Interviewer: The target is a winged helix DNA-binding domain-containing protein from Actinomycetes, with this sequence: MNSTNRRHPRLDLNPAFTNPLRFSLMAALSGAESLTFKYARDFLDTTDSTLSKHISALEELGYVQVSKGFAGKFPQTSIKLSGAGKRAWRDHLDVLRAIAQSGPAPS

The starting binder is this nanobody: QLQLVESGGGLVQAGGSLRLSCTASGSSEMLGWFRQGPGKEREFVAVISTSGGGIYYVDSVKGRFTISRDNAKNTLYLQMNSLKSEDTAVYYCAAIILENPVYLYWGKGTRVTVSS

Where do they meet?

Designer: All structures and binding effects here are predicted by a model, and none is an experimental finding. Numbering runs sequentially along each chain, without an antibody scheme.

The site is largely helical and nonpolar. Target P20 and F23 form one patch, covered by binder F34, R42, I96, L104 and W106. Target L93, L96, R97, I99 and A100 form another, met by residues from all three binding loops, CDR1, CDR2 and CDR3. At the edge, target loops around L11 and S102 offer backbone hydrogen bonds. Each trial changes the best design so far, which I call the template.

Interviewer: What does V102E do in the binder's CDR3?

Designer: It makes the modelled interaction weaker. Valine rests against target F23 and L93, while the glutamate variant has no reliable placement. Putting a charge between those nonpolar side chains is probably costly.

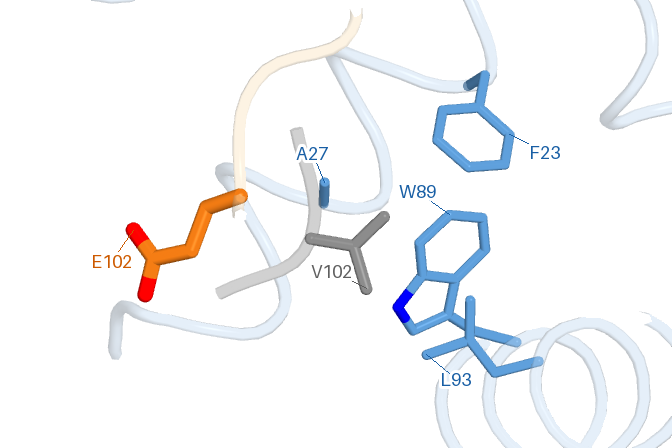
V102E laid onto the template's pose, with the old side chain gray, the new one orange, and target F23, A27, W89 and L93 blue. In every panel, a dashed line is a polar contact in that particular model; only those that persist from model to model count as bonds in the text.

Interviewer: And S49V, in CDR2?

Designer: The modelled interaction gets weaker. The small serine sits against target A100, and with valine the model cannot settle on how the binder docks. The branched side chain may crowd this spot, or the hydroxyl may be missed.

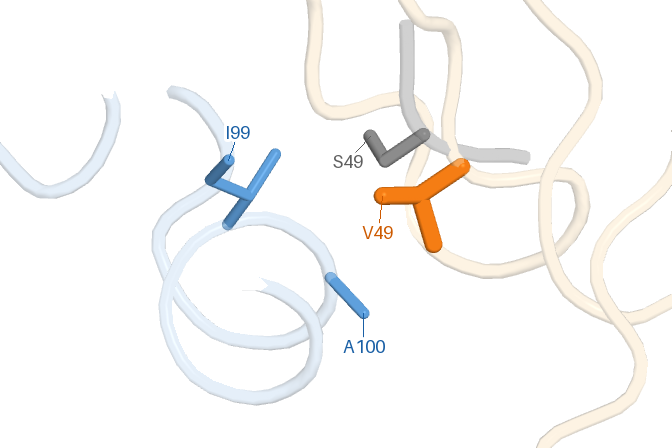
S49V beside target I99 and A100.

Interviewer: What about Y56F, at the far end of CDR2?

Designer: This mutation weakens the modelled interaction. Tyrosine lies against target L11, L13 and I99 and hydrogen bonds to the L11 backbone. Phenylalanine keeps the ring, yet the pose becomes uncertain. Since only the hydroxyl is removed, that group likely helps anchor the binder.

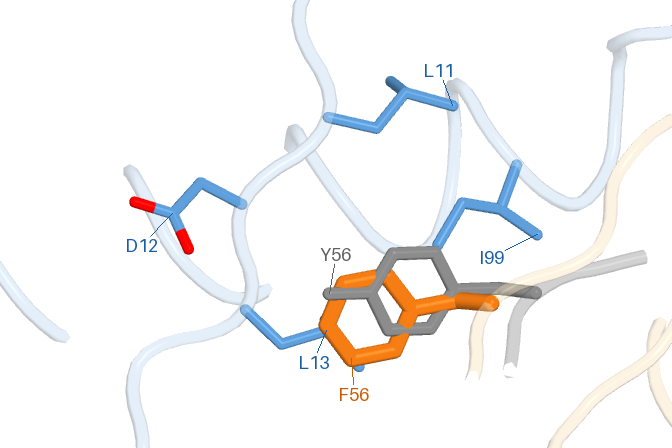
Y56F with target L11, D12, L13 and I99.

Interviewer: How does M30L in CDR1 fare?

Designer: The modelled interaction gets stronger, and this variant becomes the template. Both side chains touch target L96, I99 and A100, but leucine is less flexible and may fit that nonpolar surface more snugly. Elsewhere, binder S51 gains a hydrogen bond to the target S102 backbone, while binder E41 loses a salt bridge to target R22.

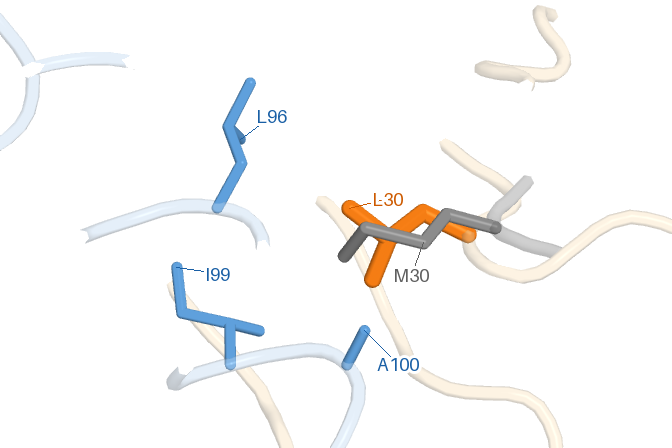
M30L facing target L96, I99 and A100.

Interviewer: What happens with L104S in CDR3?

Designer: The modelled interaction is about the same, so the template keeps leucine. Leucine covers target P20 and F23, whereas serine only grazes F23. Binder V102 also leaves target F23 and L93, but binder P101 settles against target F23 and W89, and binder E41 regains its salt bridge. These gains may offset the losses.

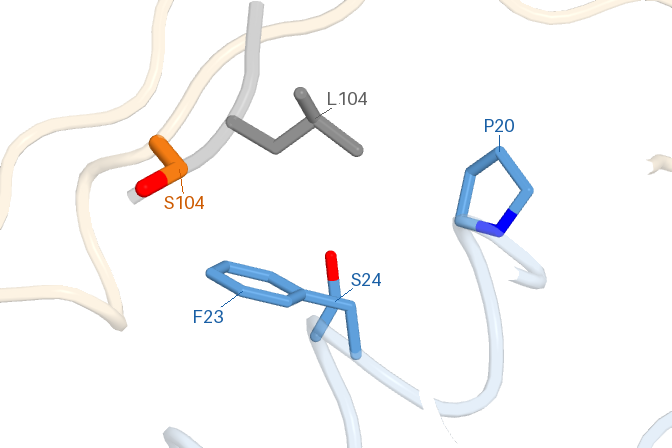
L104S near target P20, F23 and S24.

Interviewer: And N100P, in the same loop?

Designer: It strengthens the modelled interaction and joins M30L in the template. Asparagine has no consistent contact with the target, and proline only brushes target R97. Nearby, however, binder L98 gains a backbone hydrogen bond to R97. Proline restricts backbone rotation, so it may hold the loop in a shape that favors this bond.

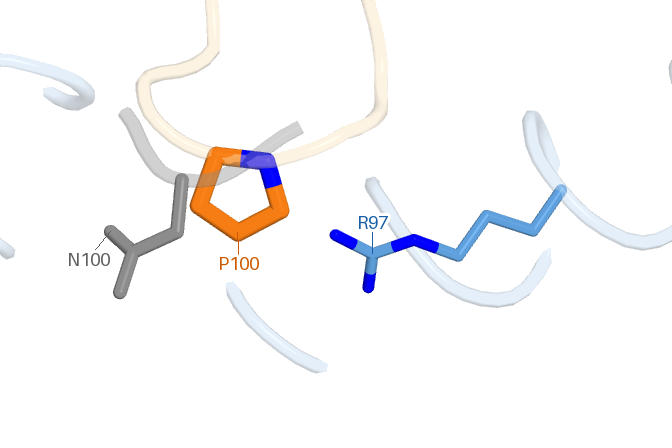
N100P beside target R97.

Interviewer: What does S49T do?

Designer: The modelled interaction gets much weaker. Where serine fits against target A100, threonine leaves the binder without a dependable pose. Threonine retains a hydroxyl, so losing that group cannot explain both mutations here. It does share valine's branching next to the backbone, which suggests a shortage of room.

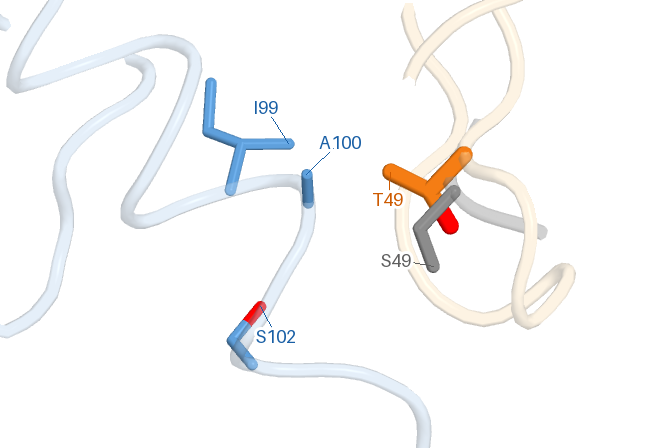
S49T with target I99, A100 and S102.

Interviewer: How about G54I, further along CDR2?

Designer: That gives a weaker modelled interaction. In this template, glycine only skims target I99, S102 and G103. Isoleucine presses against I99 and S102, but the binder shifts. Its L30 loses target I99, its E41 loses a hydrogen bond to target N19, and its F44 trades target L13 for P20 and a backbone hydrogen bond with T18. Making room for the side chain seems to disturb the wider fit.

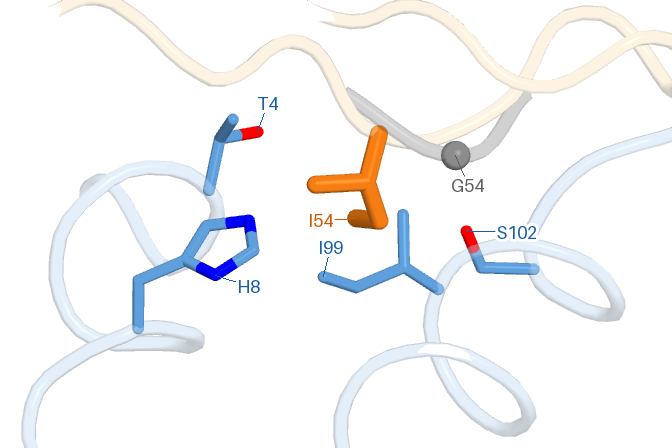
G54I among target T4, H8, I99 and S102.

Interviewer: And G54F?

Designer: With phenylalanine, the modelled interaction is far weaker. Glycine's light contacts give way to a complex too uncertain to interpret. A large, rigid ring is probably hard to accommodate where CDR2 passes so close to the target.

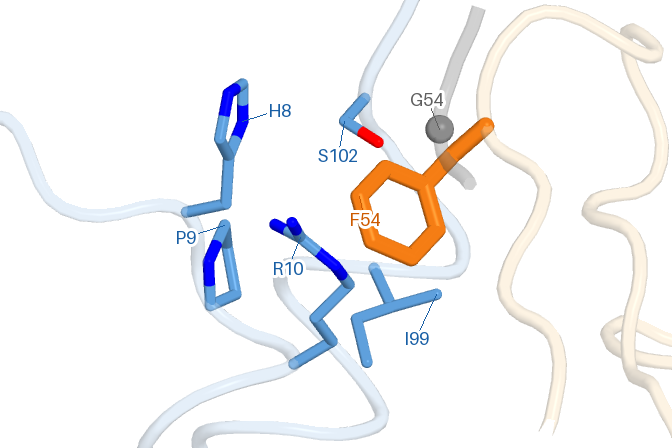
G54F with target H8, P9, R10, I99 and S102.

Interviewer: What comes of L98F in CDR3?

Designer: A much weaker modelled interaction. Both residues lie against target L96 and R97, but phenylalanine lacks leucine's backbone hydrogen bond to R97. Although binder I96 now reaches target L96, binder V102 loses target A27, and binder E41 loses its hydrogen bond to target N19 and its salt bridge with K53. The ring may change how the binder seats itself.

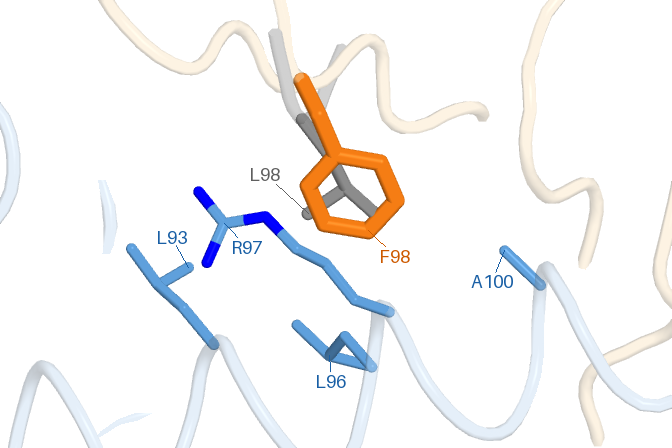
L98F beside target L93, L96, R97 and A100.

Interviewer: What about I55T in CDR2?

Designer: The modelled interaction gets stronger, so the template now carries M30L, N100P and I55T. Either residue makes only glancing contact with target I99. The difference lies in the neighbors: binder S49 and S51 gain hydrogen bonds to the target A100 backbone, and binder G54 pairs backbone to backbone with target S102. Threonine may let the loop align better, though its own contacts do not show how.

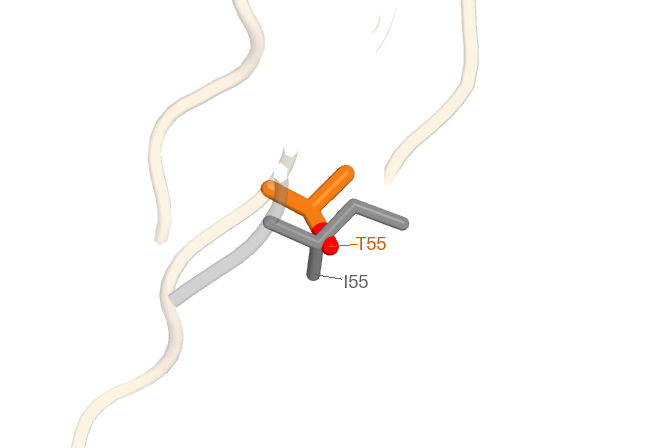
I55T, with no target residue close enough to be drawn.

Interviewer: How does G54M fare on this template?

Designer: It greatly weakens the modelled interaction. Methionine leans on target I99 and S102, but glycine's backbone bond with S102 disappears, as does the bond from binder S49 to target A100. Even a flexible side chain appears to spoil the loop's close approach.

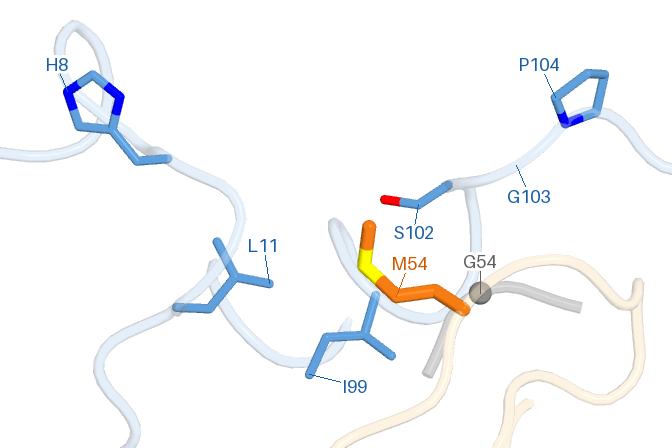
G54M among target H8, L11, I99, S102, G103 and P104.

Interviewer: And Y56R?

Designer: The modelled interaction comes out weaker. Tyrosine now contacts target D12, L13 and I99, with hydrogen bonds to D12 and the L13 backbone. Arginine still touches L13 and I99, but makes neither bond and forms no salt bridge with D12. Binder S49 and S51 also lose their bonds to target A100, though S51 finds the target S102 backbone. Taken with Y56F, this suggests the site favors a ring tipped with a hydroxyl.

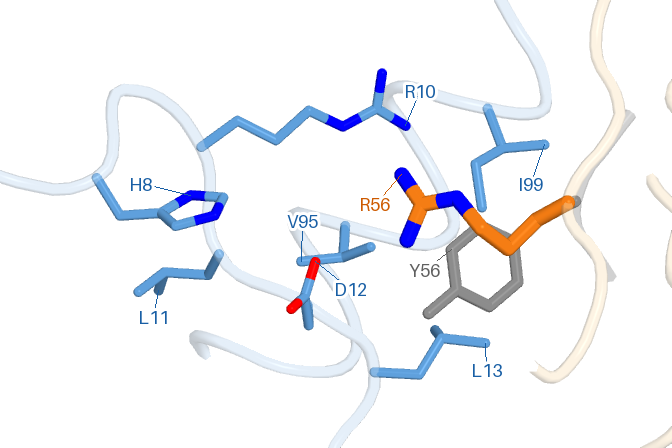
Y56R with nearby target residues including L11, D12, L13 and I99.

Interviewer: What does G52N do in the CDR2 turn?

Designer: It leaves the modelled interaction weaker. Glycine lightly touches target S102, G103 and P104. Asparagine meets G103 and hydrogen bonds to the target backbone at Q101 and S102, but binder G54 loses its backbone pairing with S102. The added bonds apparently do not repay that disturbance.

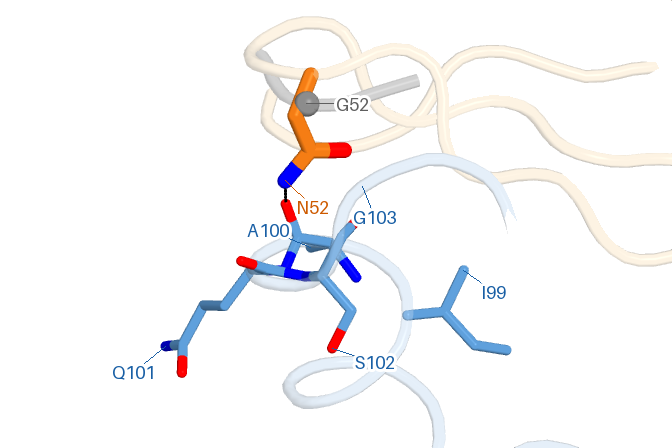
G52N alongside target I99 through G103.

Interviewer: What about P100Y in CDR3?

Designer: The modelled interaction weakens sharply. Proline's faint contact with target R97 is replaced by a faint one with target G31. Over in CDR2, binder S49 and S51 lose their bonds to target A100. As with asparagine here, the loop lacks proline's restraint, which may matter more than direct contact.

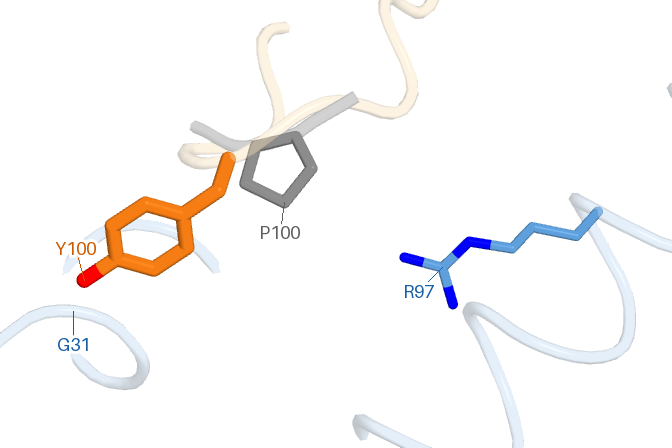
P100Y with target G31 and R97.

Interviewer: And G54N?

Designer: This makes the modelled interaction weaker. Asparagine hydrogen bonds to the target backbone at I99 and S102, and binder V47 gains contact with I99. However, glycine's backbone-to-backbone bond is gone, along with the bond from binder S49 to target A100. Polar and nonpolar replacements both fall short, suggesting that the loop depends on glycine's small size or backbone freedom.

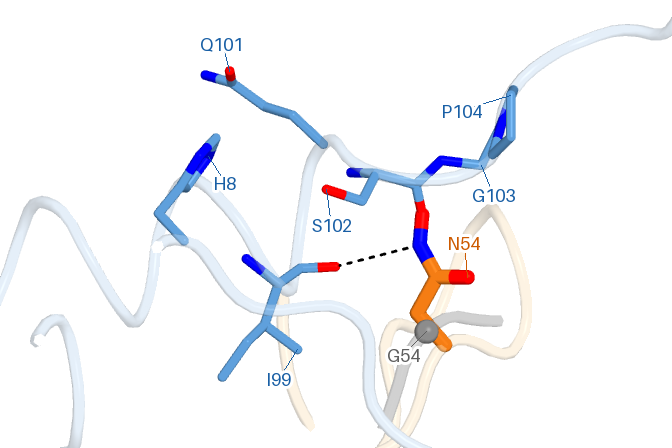
G54N near target H8, I99 and Q101 through P104.

Interviewer: What happens with G52L?

Designer: The modelled interaction is essentially unchanged, and glycine stays in the template. Leucine rests on target S102 in place of glycine's fleeting contacts, with nothing lost elsewhere. There seems to be room for a side chain here, provided the neighboring backbone pairing survives.

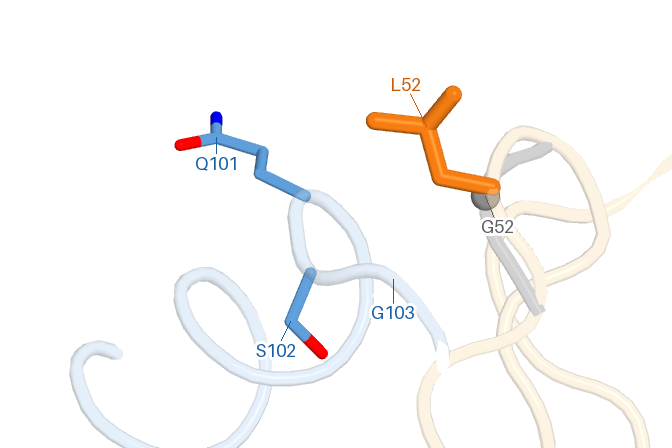
L52 replacing glycine in G52L, beside target Q101, S102 and G103.

Interviewer: How does L30M fare?

Designer: Restoring methionine makes the modelled interaction much weaker. It touches target L96, I99 and A100 just as leucine does, but binder S49 and S51 lose their bonds to the A100 backbone. Leucine's shape may help seat CDR2 against the same stretch of helix.

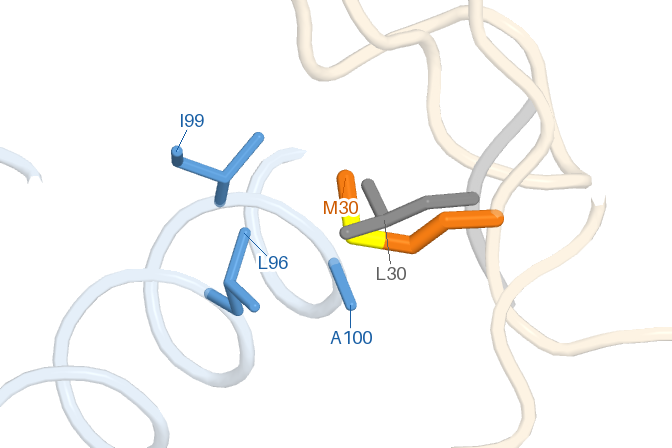
L30M facing target L96, I99 and A100.

Interviewer: And L30F?

Designer: The modelled interaction gets far weaker. The ring meets the same target residues as leucine, and binder V102 gains target W89. Yet binder S49 and S51 lose their bonds to target A100, and binder L98 loses its bond to target R97. Leucine, methionine and phenylalanine are all nonpolar, so shape probably decides among them.

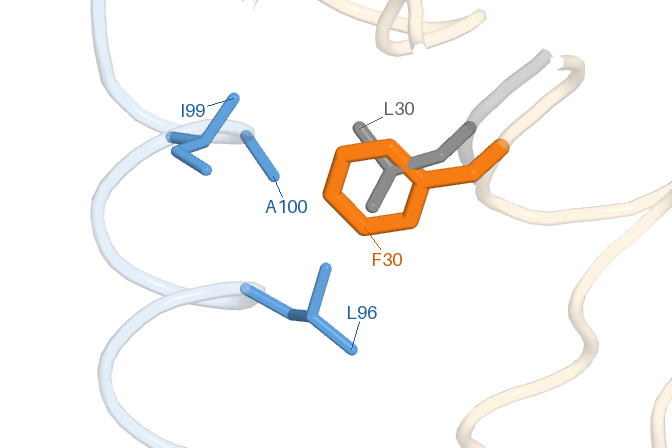
L30F with target L96, I99 and A100.

Interviewer: Which design stands best overall?

Designer: The one carrying M30L, I55T and N100P. Its modelled interaction is far stronger than the starting design's, and its interface is predicted with confidence. Its sequence is: QLQLVESGGGLVQAGGSLRLSCTASGSSELLGWFRQGPGKEREFVAVISTSGGGTYYVDSVKGRFTISRDNAKNTLYLQMNSLKSEDTAVYYCAAIILEPPVYLYWGKGTRVTVSS

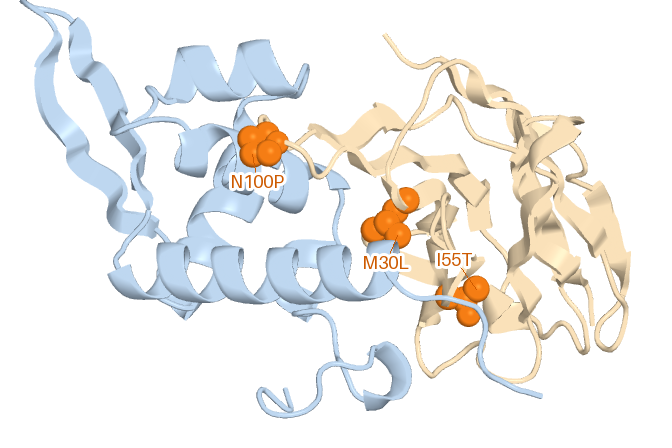
The whole final complex, with the target pale blue, the binder pale orange, and the side chains changed by M30L, I55T and N100P as orange spheres.

Interviewer: So what does this target want from a binder?

Designer: The predictions favor closely fitted nonpolar contacts bordered by hydrogen bonds to the target backbone. Leucines at binder positions 30 and 98 suit the helix around target L96, and binder V102 suits target F23, A27 and L93. Binder F34, I96, L104 and W106 cover the patch at target P20 and F23, although position 104 tolerates serine. Binder E41 adds polar links to target N19 and K53.

In CDR2, they favor a small serine at 49, glycine at 54 for backbone pairing with target S102, and tyrosine at 56 against target D12, L13 and I99. Binder T55 and P100 hardly touch the target and probably help by shaping their loops.

They disfavor a negative charge at binder 102, branching at 49, aromatic rings at 30, 98 or 100, methionine at 30, asparagine at 52, and every replacement tried at 54 and 56. A new local contact is seldom predicted to help when it costs the hydrogen bonds to target A100 or the backbone pairing with S102.